The target is the PUA domain of tRNA-guanine(15) transglycosylase from Thermoplasma acidophilum.

Target sequence: AMRVTVSKESAEYNAKGYSVFFKFILGSDENIIAKNDVLVVDEDDVLAAVGKAMVSGRELREYTEGIAVKVHEGRD

Starting antibody Fv, numbered sequentially along each chain: VH: QITLKESGPTLVKPTQTLTLTCTVSGFSLTSYPINWIRQPPGKALEWLGVIYPPGYKDYNAAFMSRLTITKDNSKNQVVLTMNNMDPVDTATYYCARTEDGGGGWYLPYWGQGTLVTVSS VL: DIQMTQSPSSLSASVGDRVTITCKASQDIFNFLAWYQQKPGKAPKLLIYDADNRATGVPDRFSGSGYGTDFTFTISSLQPEDIATYFCQQVFFEESTFGQGTKLEIK

Structure prediction before any mutation:
Amino acid sequence: AMRVTVSKESAEYNAKGYSVFFKFILGSDENIIAKNDVLVVDEDDVLAAVGKAMVSGRELREYTEGIAVKVHEGRD
Amino acid sequence: QITLKESGPTLVKPTQTLTLTCTVSGFSLTSYPINWIRQPPGKALEWLGVIYPPGYKDYNAAFMSRLTITKDNSKNQVVLTMNNMDPVDTATYYCARTEDGGGGWYLPYWGQGTLVTVSS
Amino acid sequence: DIQMTQSPSSLSASVGDRVTITCKASQDIFNFLAWYQQKPGKAPKLLIYDADNRATGVPDRFSGSGYGTDFTFTISSLQPEDIATYFCQQVFFEESTFGQGTKLEIK
């Protein structure tokens, strides 16, 4: 499954169903393309949320502002 | 029932610091961000900032040098502090809550607002 | 900073008319746009989120469309109670921005 890795602080927030900002992304699978479903995980690979990537896997690591993954379901 | 209510002074002198409190009910500040928005009389809405459940904040760049948002989860209170008030800061101030996740940062719940007048 | 430009700034229409308001973002915001109705002396009311979804309890005559930078809000058949100022809001960037508003009056 394709992953977007975020800081633990972001993961806590995303687990409540809130979307991922670019500024909290620590890593992403290179094969992600825009509108793919992705798993949002923390630094320890613990699932926080599932959502739709707004941009490609490379762009997820390059952009610094705005929403990177629109979450449609948080773990909590 | 979800409610938000702004409270604080209605008249502030130029250069003074404004402190407004948003008291919330029907939900936990540990689960929902709270936004502050203001509206000068007859003018557009201006977004001021947001405090997120973990305590992280984003501010409107035009105000960030004199604006602070804090909260006390146990008291259900979010506090806006704005330094060095000027007559152009006269506005109705609102606090507002986002929808549940999935819906993004849209604001279905608003307080009634409180008019703050800044004058000598 | 992103700018949200609404057009027109005001308009006057008759009951039953179709009303269209536009909102243009200075940068791509995908579909992260909301529309609000604000009646005099009241807080804004969310009508449309994600550019084209009606909020709970909002009548079918209100609709939105758009993606990217150009967005449209439509009232299909204007009613007397629709007198208000309408605002768009982008929620893509961390710093949110409202449009300058469109004041709608009944002839």
């Amino acid at each position: 499954a394709m992953r977007v890795t975020v800081s633990k602080e972001s993961a806590e927030y995303n687990a409540k169903g809130y979307s991922v900002f670019f500024k909290f992304i620590l890593g992403s699978d290179e094969n992600i393309i825009a509108k793919n479903d992705v798993l949002v995980v923390d630094e320890d690979d613990v699932l926080a949320a599932v959502g739709k990537a707004m941009v490609s896997g490379r762009e997820l690591r390059e952009y610094t502002e705005g929403i990177a993954v629109k979450v449609h379901e948080g773990r909590d | 029932q979800i409610t938000l209510k702004e409270s604080g002074p209605t008249l502030v002198k130029p250069t003074q610091t404004l402190t407004l409190t948003c008291t919330v009910s029907g939900f936990s500040l540990t689960s929902y961000p709270i936004n502050w928005i203001r509206q000068p009389p007859g003018k557009a809405l201006e977004w001021l900032g947001v405090i997120y459940p973990p305590g992280y904040k984003d501010y409107n760049a035009a105000f960030m040098s004199r604006l602070t948002i804090t909260k006390d989860n146990s008291k259900n209170q979010v506090v806006l502090t704005m330094n060095n008030m000027d007559p152009v800061d006269t506005a109705t101030y609102y606090c507002a809550r986002t929808e549940d996740g999935g819906g993004g940062w849209y604001l279905p719940y608003w307080g009634q607002g409180t008019l703050v007048t800044v004058s000598s | 900073d992103i700018q949200m430009t609404q057009s027109p700034s005001s308009l006057s229409a008759s009951v039953g008319d179709r009303v269209t308001i536009t909102c243009k973002a200075s940068q791509d915001i995908f579909n992260f746009l909301a529309w609000y109705q604000q009646k005099p002396g009241k807080a804004p009311k969310l009508l449309i989120y994600d550019a084209d979804n009606r909020a709970t309890g909002v009548p079918d005559r209100f609709s939105g469309s758009g993606y990217g930078t150009d967005f449209t809000f439509t009232i299909s058949s204007l009613q007397p109670e629709d007198i208000a100022t309408y605002f768009c809001q982008q929620v893509f960037f961390e710093e949110s921005t409202f449009g300058q508003g469109t004041k709608l009056e009944i002839k």

All structures and outcomes are computed rather than measured, with each effect drawn from comparing predicted interfaces.

## Step 1

Heavy p.Ser31Tyr + light p.Phe93His replaces a serine whose backbone hydrogen-bonds to target Tyr18 and a phenylalanine resting against target Glu65. The model predicts greatly impaired binding, so the starting Fv remains the working design.

Heavy Tyr31 keeps the backbone bond, while light His93 adds a hydrogen bond to target Glu65. Heavy Glu99 loses its backbone bond to target Tyr18, but these contacts hardly explain so large a drop.

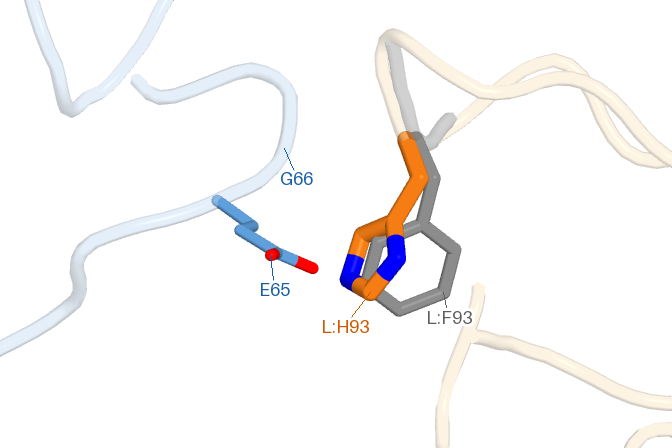
Light p.Phe93His beside target Glu65 and Gly66, with the old side chain gray, the new one orange and target residues blue. Here and below, any dashes link polar atoms that lie close in one sampled model; the discussion ignores those that don't recur across predictions.

## Step 2

Heavy p.Asp58Thr + light p.Phe30Leu changes an aspartate salt-bridged to target Lys23 and a ring lying against target Met54. This variant likely ranks far below the working design as a binder, and is dropped.

It cannot be placed reliably on the target. Neutral threonine cannot form the salt bridge, which may contribute.

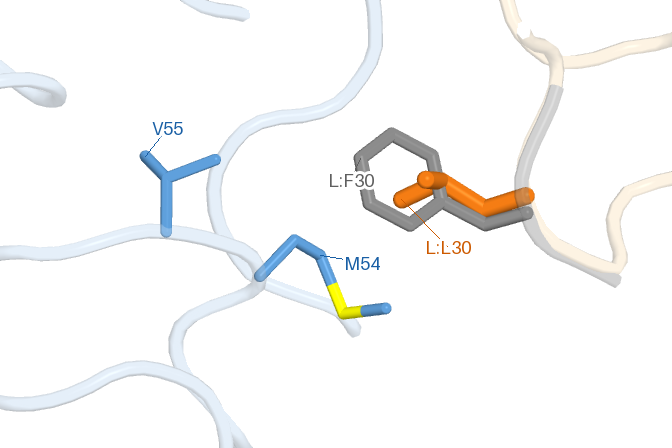
Light p.Phe30Leu with target Met54 and Val55.

## Step 3

In heavy p.Ser31Asp + p.Pro53Leu, the outgoing serine bonds to target Tyr18 through its backbone, and the proline touches target Tyr13. The pair is a predicted gain for binding and enters the working design.

Heavy Asp31 keeps the bond and adds a salt bridge to target Lys16, while heavy Leu53 spans target Tyr13, Lys16 and Tyr18. Charge pairing and broader nonpolar contact may both help. The heavy Glu99 bond disappears here too, suggesting it is dispensable.

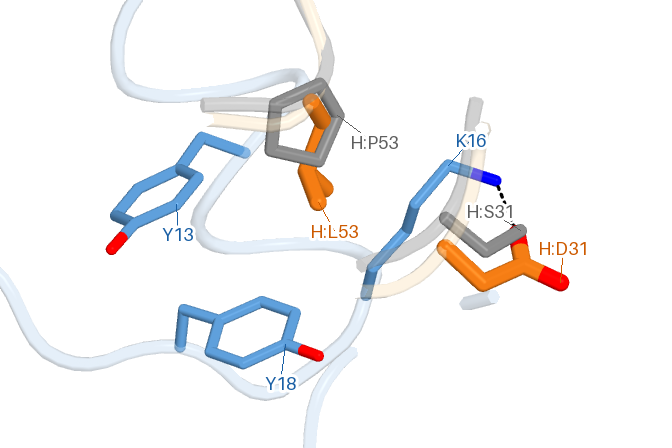
Heavy p.Ser31Asp + p.Pro53Leu with target Tyr13, Lys16 and Tyr18.

## Step 4

Heavy p.Pro33Arg + light p.Asp50Glu alters a proline against target Tyr18 and an aspartate paired with target Lys70. Where these mutations are made, predicted affinity falls steeply, and neither is kept.

Light Glu50 preserves the salt bridge, and heavy Arg33 still touches target Tyr18 while hydrogen-bonding to target Tyr13. The contacts leave the loss unexplained, though confining a bulky, charged arginine among rings could be costly.

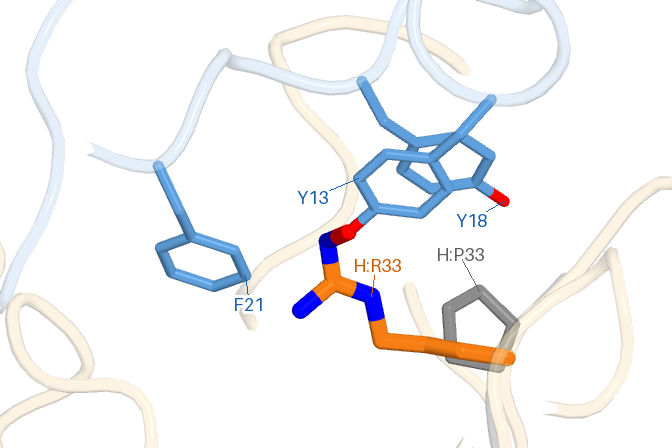
Heavy p.Pro33Arg with target Tyr13, Tyr18 and Phe21.

## Step 5

Next comes heavy p.Tyr32Gly + heavy p.Gly101Glu + light p.Phe92Ile. Both heavy residues only graze the target around Tyr18, whereas light Phe92 covers target Gly66 and Ile67, pairing backbones with the latter. We'd expect much weaker binding than the working design's, which therefore stands.

Light Ile92 keeps the backbone bond without the packing, and heavy Glu101 finds no lasting partner. Losing the ring may matter, as may extra loop flexibility from heavy Gly32.

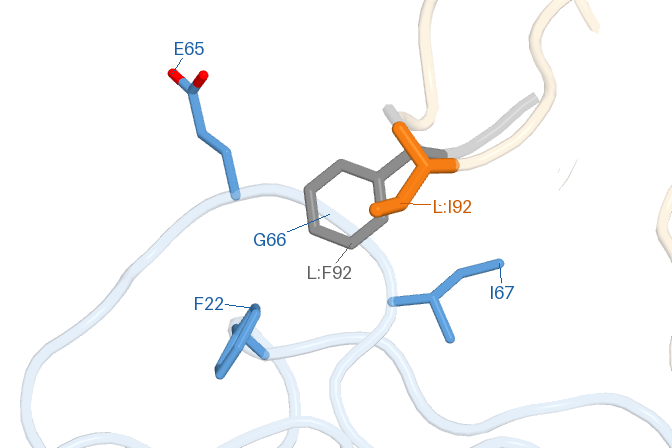
Light p.Phe92Ile with target Phe22, Glu65, Gly66 and Ile67.

## Step 6

Heavy p.Asp31Glu + light p.Phe32Leu lengthens the acid bonded to target Lys16 and Tyr18, and replaces a ring touching target Met54, Ile67 and Lys70. The variant is predicted to bind far less tightly and is discarded.

Heavy Glu31 merely rests against target Lys16, losing both bonds, and light Leu32 misses target Met54. Even conservative substitutions can apparently spoil the fit.

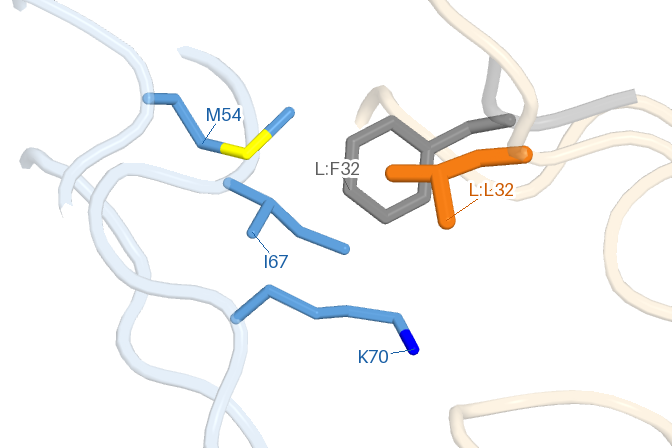
Light p.Phe32Leu with target Met54, Ile67 and Lys70.

## Step 7

Light p.Phe92Val + p.Phe93Glu replaces neighboring rings that cover the target loop from Glu65 to Ile67. Modelled binding is severely impaired, so both phenylalanines stay.

No dependable binding arrangement emerges. Valine offers less packing surface, and the new glutamate might repel target Glu65.

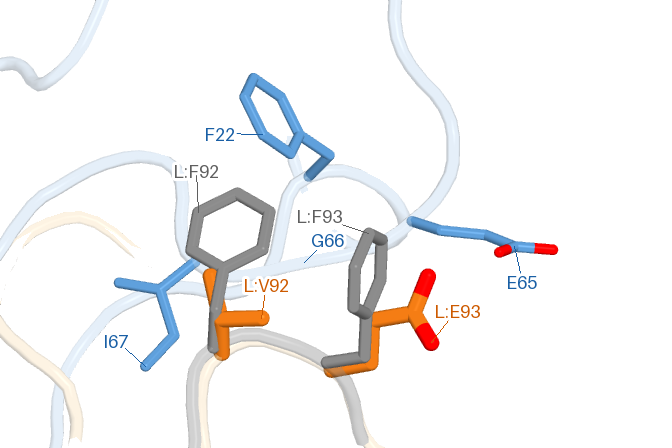
Light p.Phe92Val + p.Phe93Glu with target Phe22, Glu65, Gly66 and Ile67.

## Step 8

Heavy p.Leu53Phe + light p.Phe32Ala enlarges the residue on target Tyr13, Lys16 and Tyr18 and shrinks the one on target Met54, Ile67 and Lys70. The variant is expected to rank below the working design and is set aside.

Heavy Phe53 additionally reaches target Glu12, but light Ala32 has no persistent contact. The lost packing probably outweighs the gain.

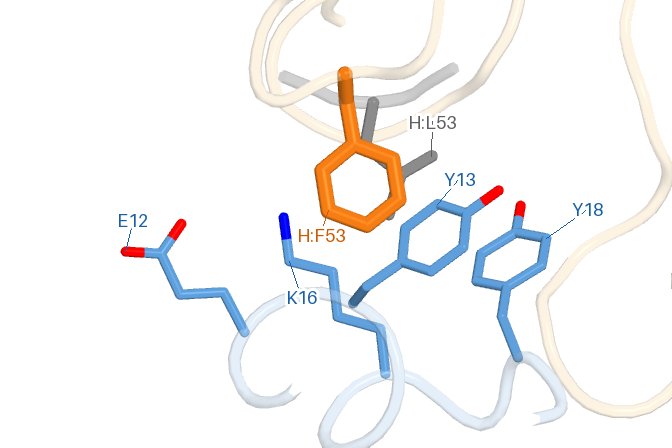
Heavy p.Leu53Phe with target Glu12, Tyr13, Lys16 and Tyr18.

## Step 9

Heavy p.Tyr56Phe + p.Trp105Phe changes a tyrosine touching target Phe24 and a tryptophan set against target Tyr13, Tyr18 and Phe21. This is a computed gain for binding, and both mutations are carried forward.

Heavy Phe56 adds target Glu9 and Tyr13, heavy Phe105 trades target Tyr18 for Ile67, and heavy Pro54 now meets target Tyr13. Smaller rings without polar groups may settle better into this aromatic patch.

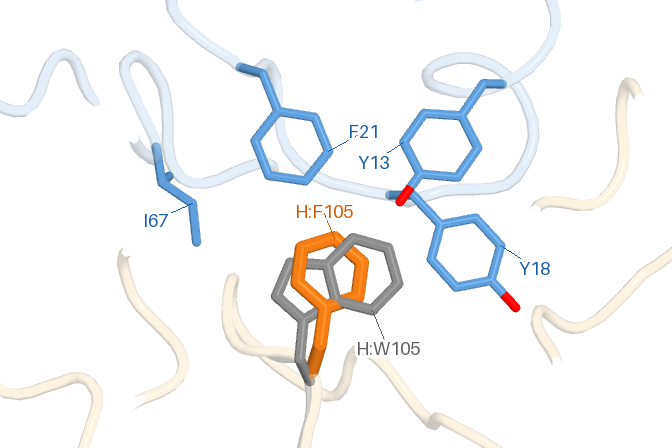
Heavy p.Trp105Phe with target Tyr13, Tyr18, Phe21 and Ile67.

## Step 10

The mutations are heavy p.Asp31Phe + heavy p.Phe105Tyr + light p.Phe30Val. The aspartate bonds to target Lys16 and Tyr18, heavy Phe105 touches target Tyr13, Phe21 and Ile67, and light Phe30 meets target Met54. Predicted affinity drops sharply, leaving the working design unchanged.

Heavy Tyr105 gains hydrogen bonds to target Tyr13 and Ser19. However, heavy Phe31 loses the aspartate's bonds and light Val30 scarcely reaches target Met54, which probably costs more.

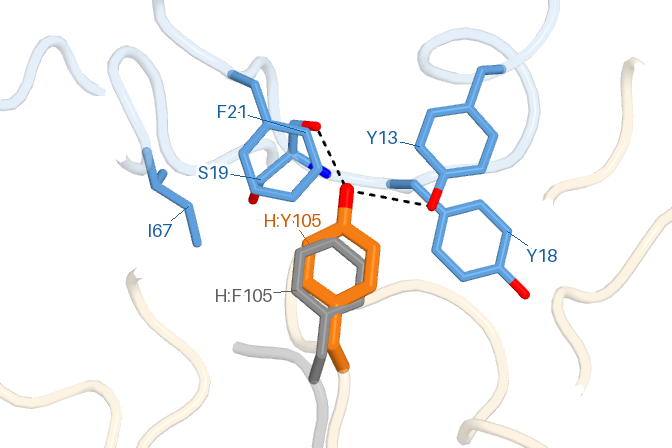
Heavy p.Phe105Tyr with target Tyr13, Tyr18, Ser19, Phe21 and Ile67.

## Step 11

Heavy p.Tyr52Met + heavy p.Asp100Glu + light p.Phe93Tyr replaces a tyrosine on target Tyr13 and Phe21, an aspartate on target Tyr18 and a phenylalanine on target Glu65. The variant is predicted to bind more tightly and becomes the working design.

Heavy Met52 lies against target Lys16 and Tyr18, heavy Leu53 shifts from them to target Glu12, and heavy Phe105 picks up target Tyr18. Light Tyr93 adds target Gly66, while heavy Glu100 disengages. Flexible methionine may permit better repacking, though its contribution cannot be separated.

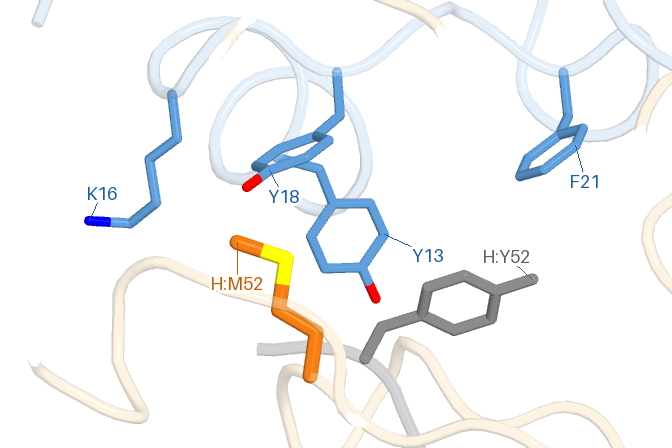
Heavy p.Tyr52Met with target Tyr13, Lys16, Tyr18 and Phe21.

## Step 12

Heavy p.Tyr32Val + p.Pro33Gly changes a tyrosine that brushes target Tyr18 and a proline pressed against it. We'd expect weaker binding than the working design's, so neither is adopted.

Both new residues only skim target Tyr18, and heavy Met52 loses target Lys16. Exchanging rigid proline for glycine plausibly loosens the loop as well as removing packing.

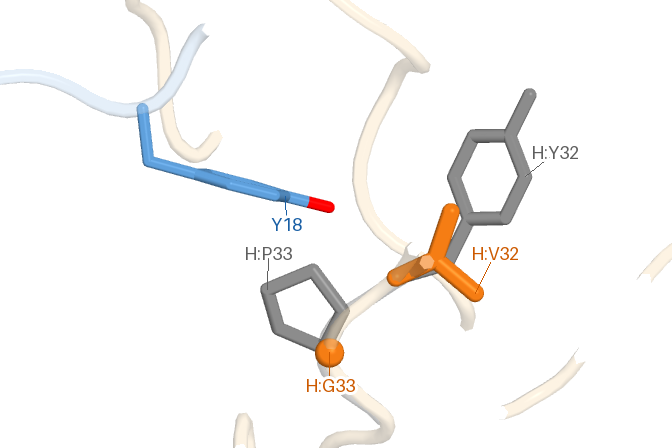
Heavy p.Tyr32Val + p.Pro33Gly with target Tyr18.

## Step 13

Heavy p.Asp31Trp + light p.Phe92Leu replaces the acid paired with target Lys16 and the ring over target Gly66 and Ile67. The model indicates greatly impaired binding, and the pair is dropped.

Both backbone bonds survive. Heavy Trp31 touches target Glu12 and Lys16 without a salt bridge, and light Leu92 misses target Gly66. Added bulk seems not to compensate for these losses.

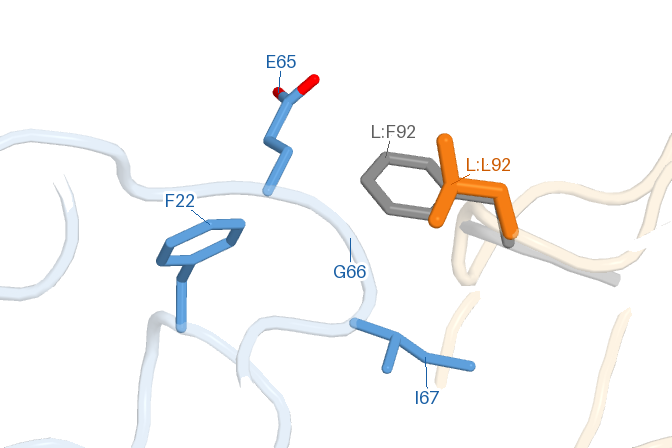
Light p.Phe92Leu with target Phe22, Glu65, Gly66 and Ile67.

## Step 14

Heavy p.Pro33Arg + light p.Phe32Leu changes the proline on target Tyr18 and the ring on target Met54, Ile67 and Lys70. The variant likely ranks far below the working design, which is retained.

Its placement is too uncertain to assign contacts. Each mutation already accompanied a large loss with another partner, casting suspicion on both.

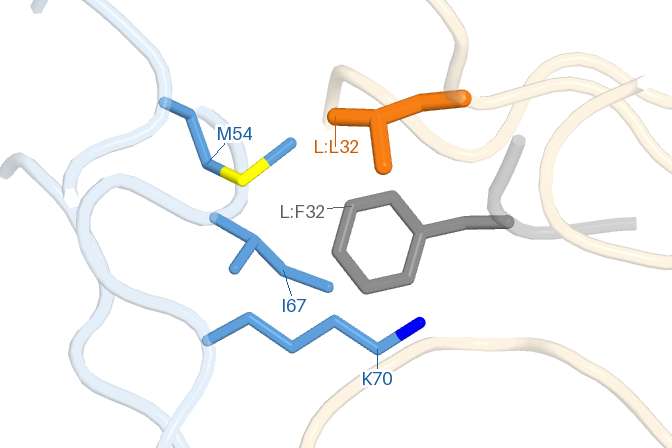
Light p.Phe32Leu with target Met54, Ile67 and Lys70.

## Step 15

Light p.Phe92Trp + p.Tyr93Ile alters the rings covering target Glu65, Gly66 and Ile67. The pair is a predicted loss for binding and is not kept.

Light Trp92 adds target Phe22 and Tyr63, plus a hydrogen bond to the target Ile67 backbone, while light Ile93 keeps the tyrosine's partners. Light Glu94 gains a salt bridge to target Lys23 but approaches target Glu65, so repulsion may offset the additions.

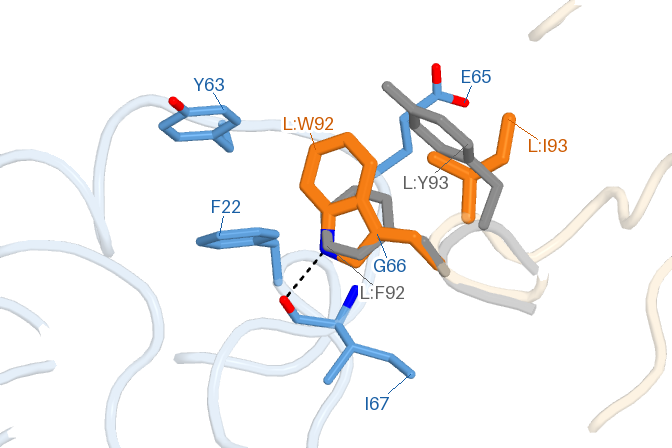
Light p.Phe92Trp + p.Tyr93Ile with target Phe22, Tyr63, Glu65, Gly66 and Ile67.

## Step 16

Heavy p.Phe56Asp + light p.Phe92Trp replaces one ring on target Tyr13 and Phe21 and another on target Gly66 and Ile67. Modelled affinity declines, so the working design stands.

Light Trp92 again adds a hydrogen bond, but heavy Asp56 gives up the aromatic packing and sits near target Glu9. Lost packing and like-charge repulsion are plausible causes.

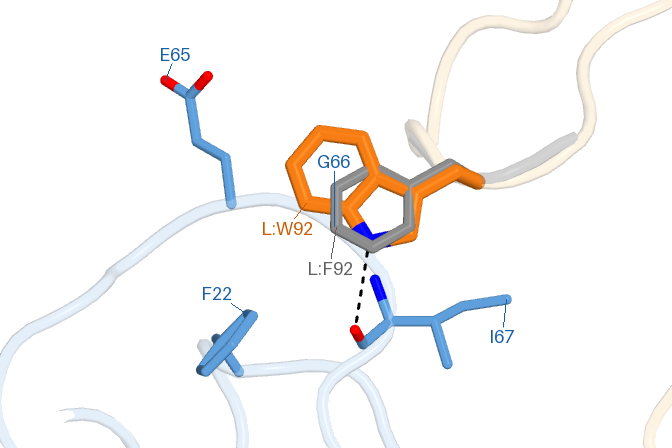
Light p.Phe92Trp with target Phe22, Glu65, Gly66 and Ile67.

## What the predictions favor

The best design comes from step 11 and is predicted to bind far better than the start. It carries heavy p.Ser31Asp + p.Tyr52Met + p.Pro53Leu + p.Tyr56Phe + p.Asp100Glu + p.Trp105Phe, with light p.Phe93Tyr.

Final sequence: VH: QITLKESGPTLVKPTQTLTLTCTVSGFSLTDYPINWIRQPPGKALEWLGVIMLPGFKDYNAAFMSRLTITKDNSKNQVVLTMNNMDPVDTATYYCARTEEGGGGFYLPYWGQGTLVTVSS VL: DIQMTQSPSSLSASVGDRVTITCKASQDIFNFLAWYQQKPGKAPKLLIYDADNRATGVPDRFSGSGYGTDFTFTISSLQPEDIATYFCQQVFYEESTFGQGTKLEIK

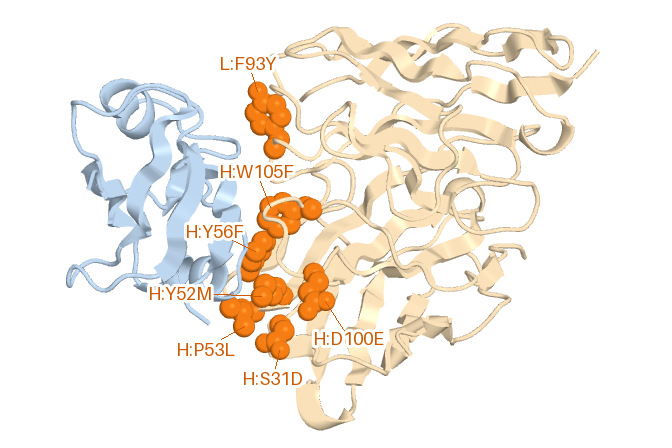
The final complex, with the target pale blue, the binder pale orange and side chains that differ from the start as orange spheres.

Because mutations always came together, individual preferences are inferences. Around target Tyr13, Tyr18 and Phe21, the predictions favor nonpolar side chains: heavy Pro33, Met52, Leu53, Phe56 and Phe105. Over target Met54 and the Glu65 to Ile67 loop, they favor rings: light Phe30, Phe32, Phe92 and Tyr93. Three acids, heavy Asp31, heavy Asp58 and light Asp50, pair with target Lys16, Lys23 and Lys70 respectively.

The predictions argue against shrinking those light-chain rings, enlarging light Phe92 to tryptophan, replacing heavy Pro33 or Asp58, or exchanging heavy Asp31 for an aromatic residue or even glutamate. Acids appear useful facing the target's lysines, but are best kept away from target Glu9 and Glu65.